# Antibody Fv design against a putative pterin-4-alpha-carbinolamine dehydratase

Target, putative pterin-4-alpha-carbinolamine dehydratase: MKKLSESEIEKRLEELDGWDYVDGAIETSFEFKNFKDAFSVMTRIAFECESQNHHPDWSNVYNSLNIRLSTHDAEGVTERDFKLAQSIEEIIVSQ

Starting Fv (its residues are marked VH or VL and numbered sequentially along each chain): VH: EVQLVQSGAEVKKPGSSVKVSCKASGGIFSNYAISWVRQAPGQGLEWMGGIVPLLDTTNYAQKFQGRVTITADESTSTAYMELSSLRSEDTAVYYCARGSGKNFRYLESWGQGTLVTVSS VL: NFMLTQPHSVSESPGKTVTISCTRSSGSIRDIVIYWYQQRPGSAPTTVIYRNNQRPSGVPDRFSGSIDSSSNSASLTISGLKTEDEADYYCQSYDIFSVRVVFGGGTKLTVL

Predicted starting complex, target first:
Amino acid sequence: MKKLSESEIEKRLEELDGWDYVDGAIETSFEFKNFKDAFSVMTRIAFECESQNHHPDWSNVYNSLNIRLSTHDAEGVTERDFKLAQSIEEIIVSQ
Amino acid sequence: EVQLVQSGAEVKKPGSSVKVSCKASGGIFSNYAISWVRQAPGQGLEWMGGIVPLLDTTNYAQKFQGRVTITADESTSTAYMELSSLRSEDTAVYYCARGSGKNFRYLESWGQGTLVTVSS
Amino acid sequence: NFMLTQPHSVSESPGKTVTISCTRSSGSIRDIVIYWYQQRPGSAPTTVIYRNNQRPSGVPDRFSGSIDSSSNSASLTISGLKTEDEADYYCQSYDIFSVRVVFGGGTKLTVL
């Protein structure tokens, strides 16, 4: 999978509100109403990660979910990261 | 190109309520947190609370819990902050600020501020 | 809950360098992210540093941010001071455990 350049990443981020390019990954945070909402959304995201065979580096504390996406084998950000990020945002909107 | 335009200055009596509006433009309104921050004359910035409309998240600073209500209307791209049981100590400039995403971590864009004066 | 502590005021001459500190009261500065805002009299705050050390577009490179674990603080450094840098400066972070935005008390920079 092809590693994207910083300019390619910045262009793709124009269509993905709230995500930043930080230290070789794209990342975002969500502040949910409560833990139940955060965990429910994480569960839906987890099934999508399995479907795409692509998994985030993520953490959850109470209502907060932090997500970082990168492609280890490419040592950077690839189209797989943006595909998963878009799917995550679609899950968020559909809740 | 993000703009936050707030309602005009208000003069209020103690014990009354004030509701300040914040109309946001740029991007999809519900995708961004809106925070409310106040600043008393000669004082620092004080976060009151915020809303993440898409996630139905509303958080209030403990100091204001029970007196502040923050709401949003997606159809008009407008957030509101209502502060009740006003006291003279509530005299301040009230700012709305928009985050960069669905969280309260960074206040990227700020409205022009709304002066609320509480006097008898 | 933690607080962010800033000096009340700092001053320095044009052309010189000033550093404004932002000290975390409890817990490690490395576990949070620091933002810096500039506020001129009568105006809303604007960002000069985000995510510890990043400059938004349009902010001069004489503004820089850093984190020092040993003093448990963040710093805003302004080199080549200009009279237009005279303003109030606030650091800000987010307390995930109490779910609130935390501002430092603010620092008045005077350029003499």

All structures and changes in binding described here are predictions, not measurements.

## Round 1

VH R105T with VL R51V greatly underperforms the starting design in silico. VH R105 loses its salt bridge to target E31 and hydrogen bonds to S64 and N66, while VL R51 trades a salt bridge with target E27 for packing on D20 and V22. Short, neutral side chains probably cannot replace arginine on this acidic surface.

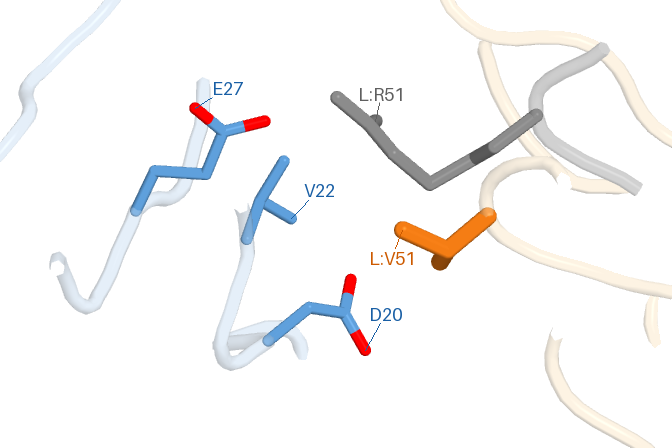
VL R51V near target D20, V22 and E27, with the old side chain gray, the new one orange and target residues blue. Here and below, any dashes link polar atoms that lie close in one sampled model; the description keeps to bonds found in a majority of the models.

## Round 2

VH V52Y with VH S100H is far less likely to bind than the start, by the model. The tyrosine finds no lasting contact. The histidine hydrogen-bonds to target D17, but the backbone bond to G18 disappears and VH Y32 lets go of D17, suggesting that the new ring mainly displaces existing contacts.

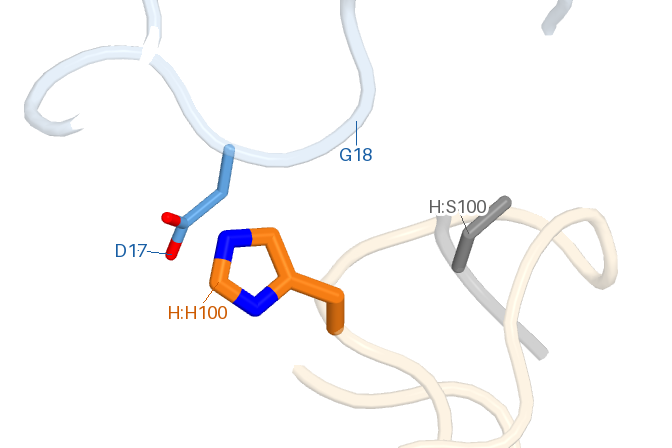
VH S100H beside target D17 and G18.

## Round 3

VH K102R with VH F104L outperforms the start in silico, and both changes carry forward. The arginine keeps only the salt bridge to target E89, and the leucine gives up packing on E31. The benefit may lie elsewhere: VH N103 now bonds to the target's G18 backbone, VH R105 rests against E27, and VL R30 pairs with D23, although VH Y32 and VH S100 lose their hydrogen bonds.

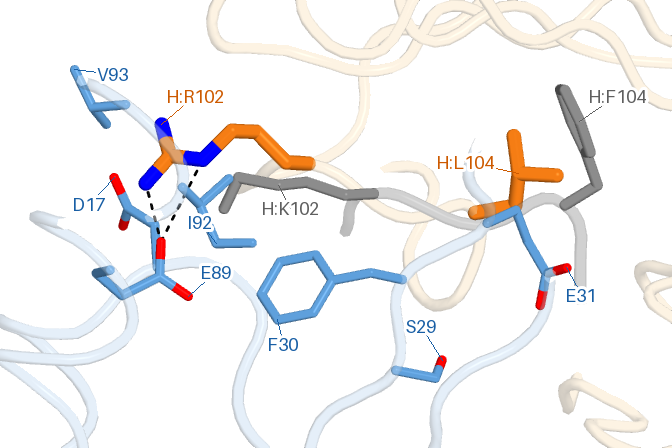
VH K102R and VH F104L with target F30, E31, E89 and I92.

## Round 4

Together, VH R105I, VL D31H and VL V33F heavily underperform the best design so far in silico. The variant cannot be placed reliably, so its contacts are unknown. Beforehand, VH R105 forms salt bridges with target D20 and E27, which isoleucine cannot do, making that loss a plausible contributor.

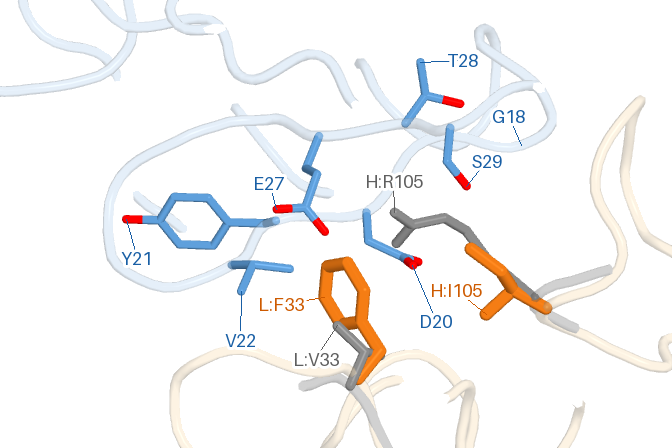
VH R105I and VL V33F laid onto the earlier design's pose, near target D20, V22 and E27.

## Round 5

With VH S100W, VH N103G and VL Y94F, the model finds binding much less likely. The tryptophan reaches target E14 and D17, but glycine gives up the hydrogen bonds from VH N103 to target G18, T28 and S29. VL R51 also loses a salt bridge to target E14. The added packing apparently cannot make up for these polar contacts.

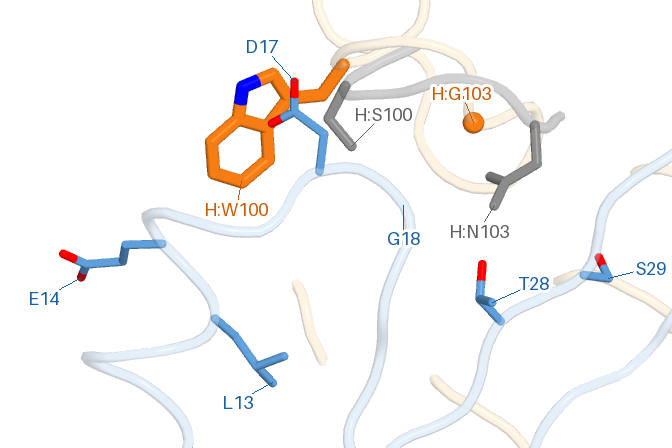
VH S100W and VH N103G among target E14, D17, G18, T28 and S29.

## Round 6

The combination of VH G99S, VH R102K and VL I96R outperforms the best design so far in silico and replaces it. The restored lysine lies against target F30 and I92 while pairing with E89, using both its hydrocarbon stem and its charged tip. VL R96 touches target N66 as isoleucine does, and VH S99 has no stable contact. No single change can be credited.

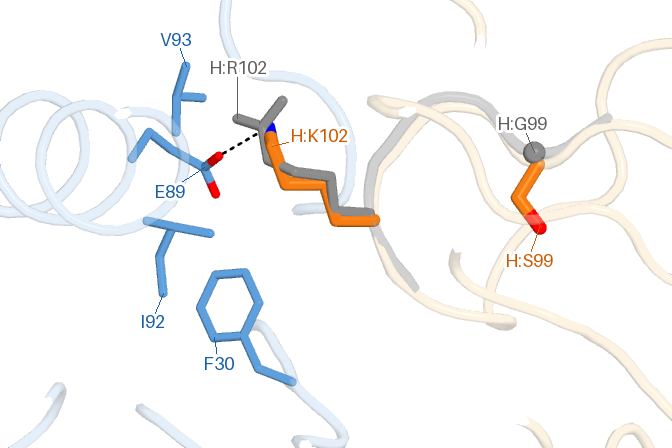
VH R102K and VH G99S with target F30, E89, I92 and V93.

## Round 7

VH D56S, VL R30E and VL Y50T make binding less likely, by the model. Serine drops the salt bridge to target K33, glutamate puts a negative charge beside target D23, and threonine loses the tyrosine's hydrogen bond and packing with target E14. Any of these could contribute.

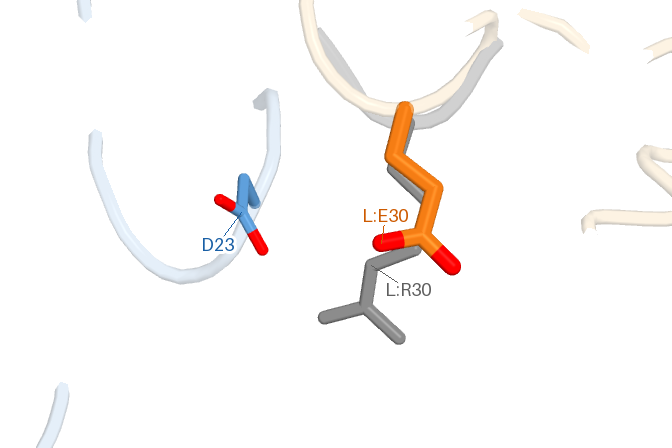
VL R30E next to target D23.

## Round 8

VL Y50S, VL R51W and VL R96L underperform by a wide margin in silico. The tryptophan hydrogen-bonds to target W19 and D20, but the salt bridges to E10 and E14 vanish, along with the hold of VL Y50 on E14. Leucine still touches target N66. Releasing the target's acidic helix is a likely cost.

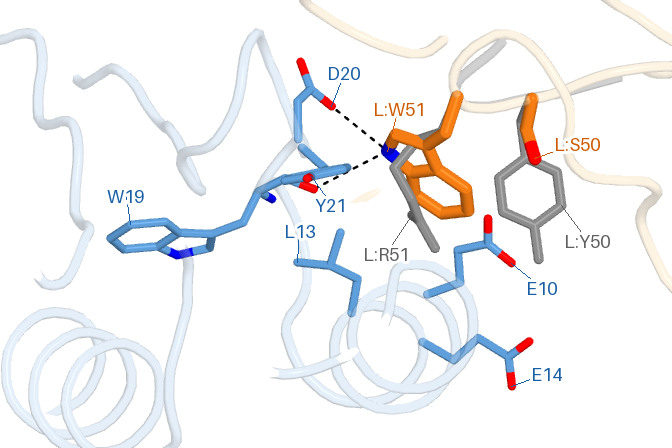
VL R51W and VL Y50S near target E10, E14, W19 and D20.

## Round 9

The model rates VH N59D, VL D31N and VL R96Y as far less likely to bind. None of the new side chains holds a contact, the pose moves, and VL Y50 and VL R51 both release target E14. The contacts do not reveal which change causes the movement.

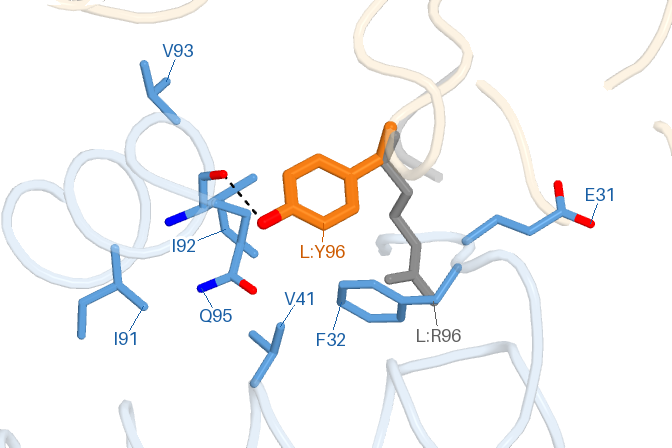
VL R96Y, with the old binder laid onto the new pose and target E31, F32, I92 and V93 drawn.

## Round 10

VH N31Y, VH Y32H and VL R96K outperform the best design so far in silico, and all are kept. VH Y31 settles against the hydrophobic target V93, while VL K96 adds a salt bridge to target E27 and stays against N66. VH H32 makes no lasting contact. Either new interaction could account for the gain.

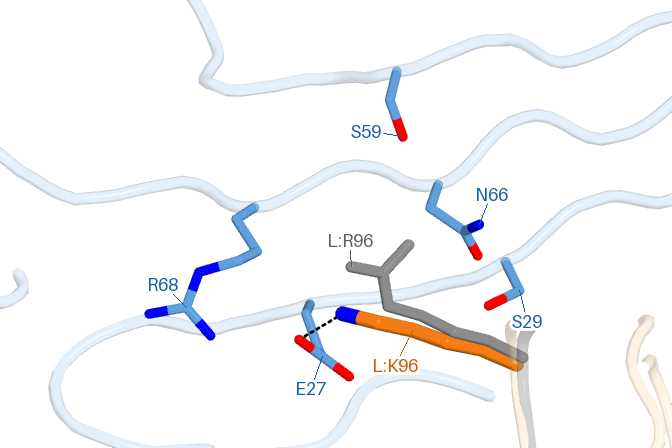
VL R96K with target E27, N66 and R68.

## Round 11

Adding VH N59R, VH G101L and VL V99T leaves the design less likely to bind, by the model. The arginine pairs with target E31, the threonine stays against it, and the leucine engages target D17. However, VH Y31 and VH L54 both leave target V93, a hydrophobic loss that may outweigh the gains.

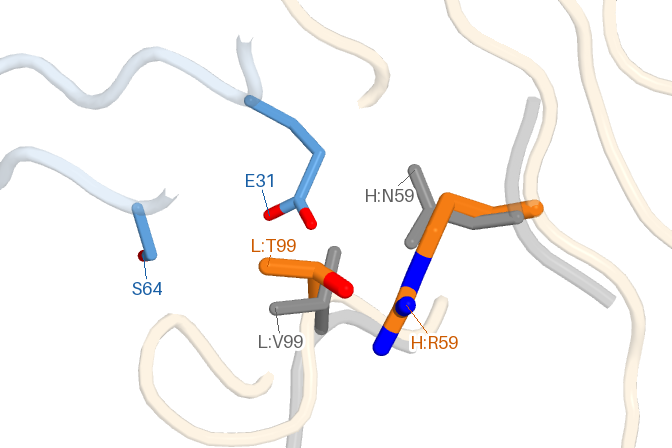
VL V99T and VH N59R near target E31 and S64.

## Round 12

VH N59S with VL R30Y performs about level with the best design so far in silico and is not adopted. VH N59 has little contact to lose. The tyrosine gives up the salt bridge to target D23, which suggests that this pairing is dispensable here.

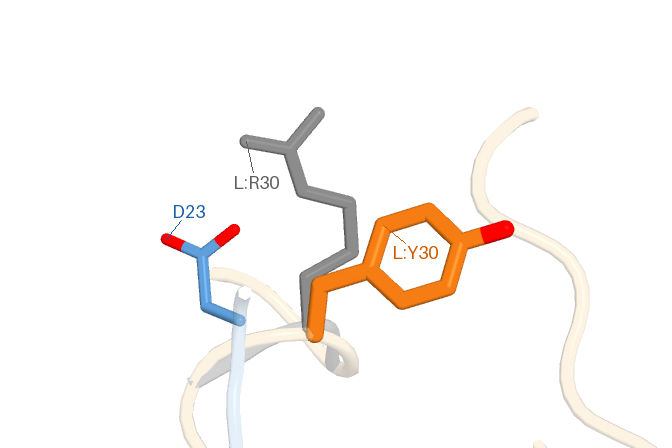
VL R30Y beside target D23.

## Round 13

A variant with VH G101N, VH K102F and VL V33A underperforms in silico. Phenylalanine covers target F30, I92 and V93 but cannot form the salt bridge to E89. Asparagine hydrogen-bonds to target D17 and E89, and alanine still meets D20. These neutral contacts may be a poor exchange for the charge pair.

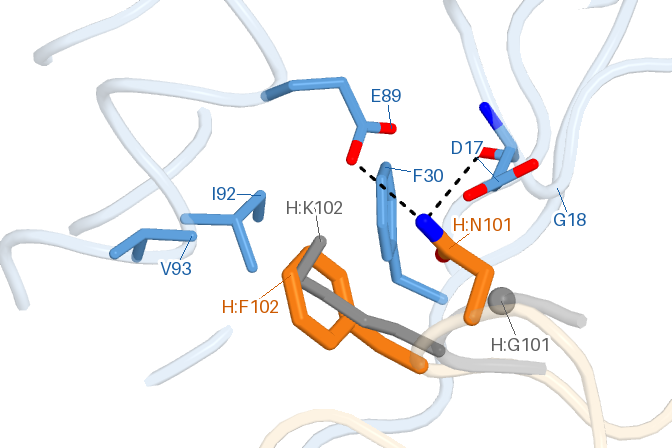
VH K102F and VH G101N with target D17, F30, E89, I92 and V93.

## Round 14

VL R30S, VL V33L and VL Y94F make binding far less likely, by the model. Serine loses the target D23 salt bridge, leucine adds packing on target V22, and VL position 94 remains peripheral. Since round 12 tolerates losing that bridge, these contacts explain little. Indirect losses, of VH R105 packing on target E27 and VL N53 bonding to target E6, may matter.

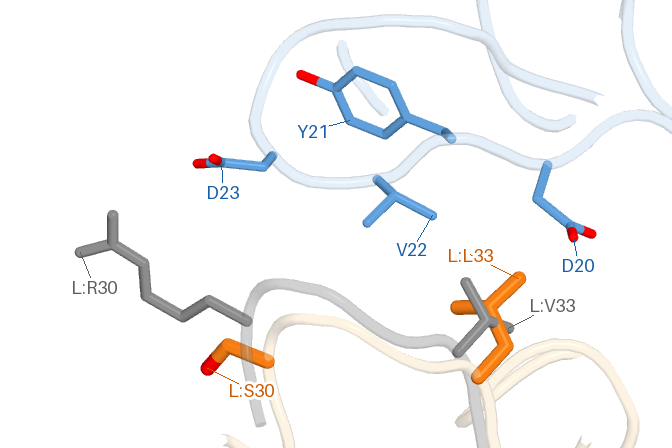
VL V33L and VL R30S near target D20, V22 and D23.

## Round 15

VH G101T with VH R105Q strongly underperforms in silico. Glutamine keeps the hydrogen bond to target S29 but loses the salt bridges to D20 and E27 and the packing on E27 and T28. Threonine adds contact with target D17 and G18. As in rounds 1 and 4, the arginine's charge and reach appear hard to replace.

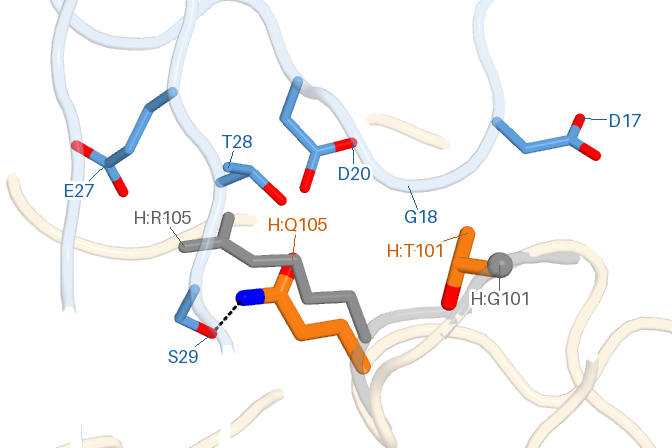
VH R105Q and VH G101T with target D17, D20, E27 and S29.

## Round 16

VH G101R with VL D31S is less likely to bind, by the model. Serine removes a negative charge near target D23, and arginine engages target D17. Yet VH E108 now sits close to the like-charged D17, and VH T57 loses its bond to the target's K33 backbone, possibly outweighing those benefits.

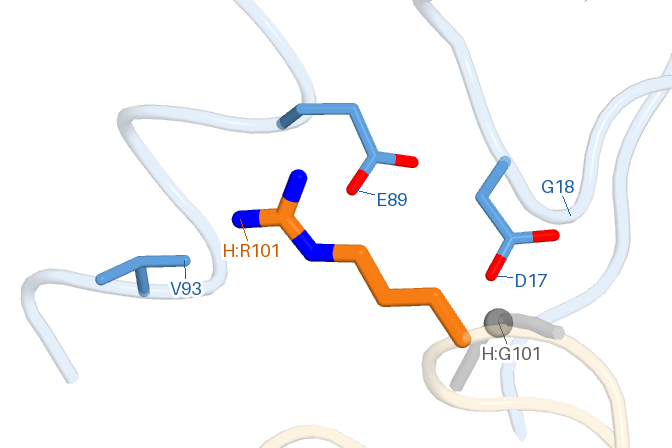
VH G101R near target D17, G18 and E89.

## The best design

The round 10 design is the best overall and far outperforms the start in silico. It carries VH N31Y, VH Y32H, VH G99S, VH F104L and VL I96K.

Final sequence: VH: EVQLVQSGAEVKKPGSSVKVSCKASGGIFSYHAISWVRQAPGQGLEWMGGIVPLLDTTNYAQKFQGRVTITADESTSTAYMELSSLRSEDTAVYYCARSSGKNLRYLESWGQGTLVTVSS VL: NFMLTQPHSVSESPGKTVTISCTRSSGSIRDIVIYWYQQRPGSAPTTVIYRNNQRPSGVPDRFSGSIDSSSNSASLTISGLKTEDEADYYCQSYDKFSVRVVFGGGTKLTVL

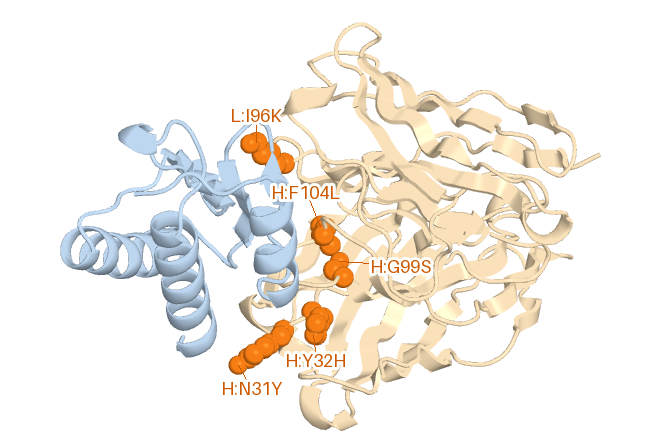
The final complex, with the target pale blue, the binder pale orange and side chains that differ from the start as orange spheres.

## What this target wants from a binder

The predictions favor long, positive side chains facing the target's acids: VH R105 at D20 and E27, VL R51 at E10 and E14, VL K96 at E27, and VH K102 at E89, where arginine also pairs. They favor hydrogen bonding around these, from VH N103 to target G18, T28 and S29, from VH T57 to the target's E31 and K33 backbone, and from VL Y50 to target E14. Acidic VH D56 complements target K33.

The target's hydrophobic patch of F30, F32, I92 and V93 is best covered, in the model, by nonpolar surfaces: VH Y31, VH L54, VH L55 and the stem of VH K102.

The predictions disfavor removing VH R105, VL R51 or VL Y50, and enlarging VH S100 or VH G101, even when that adds contact with target D17. Variants replacing VL D31, VL V33 or VL Y94 also fare poorly, for less clear reasons. Because every round combines changes, these preferences for single positions remain inferences.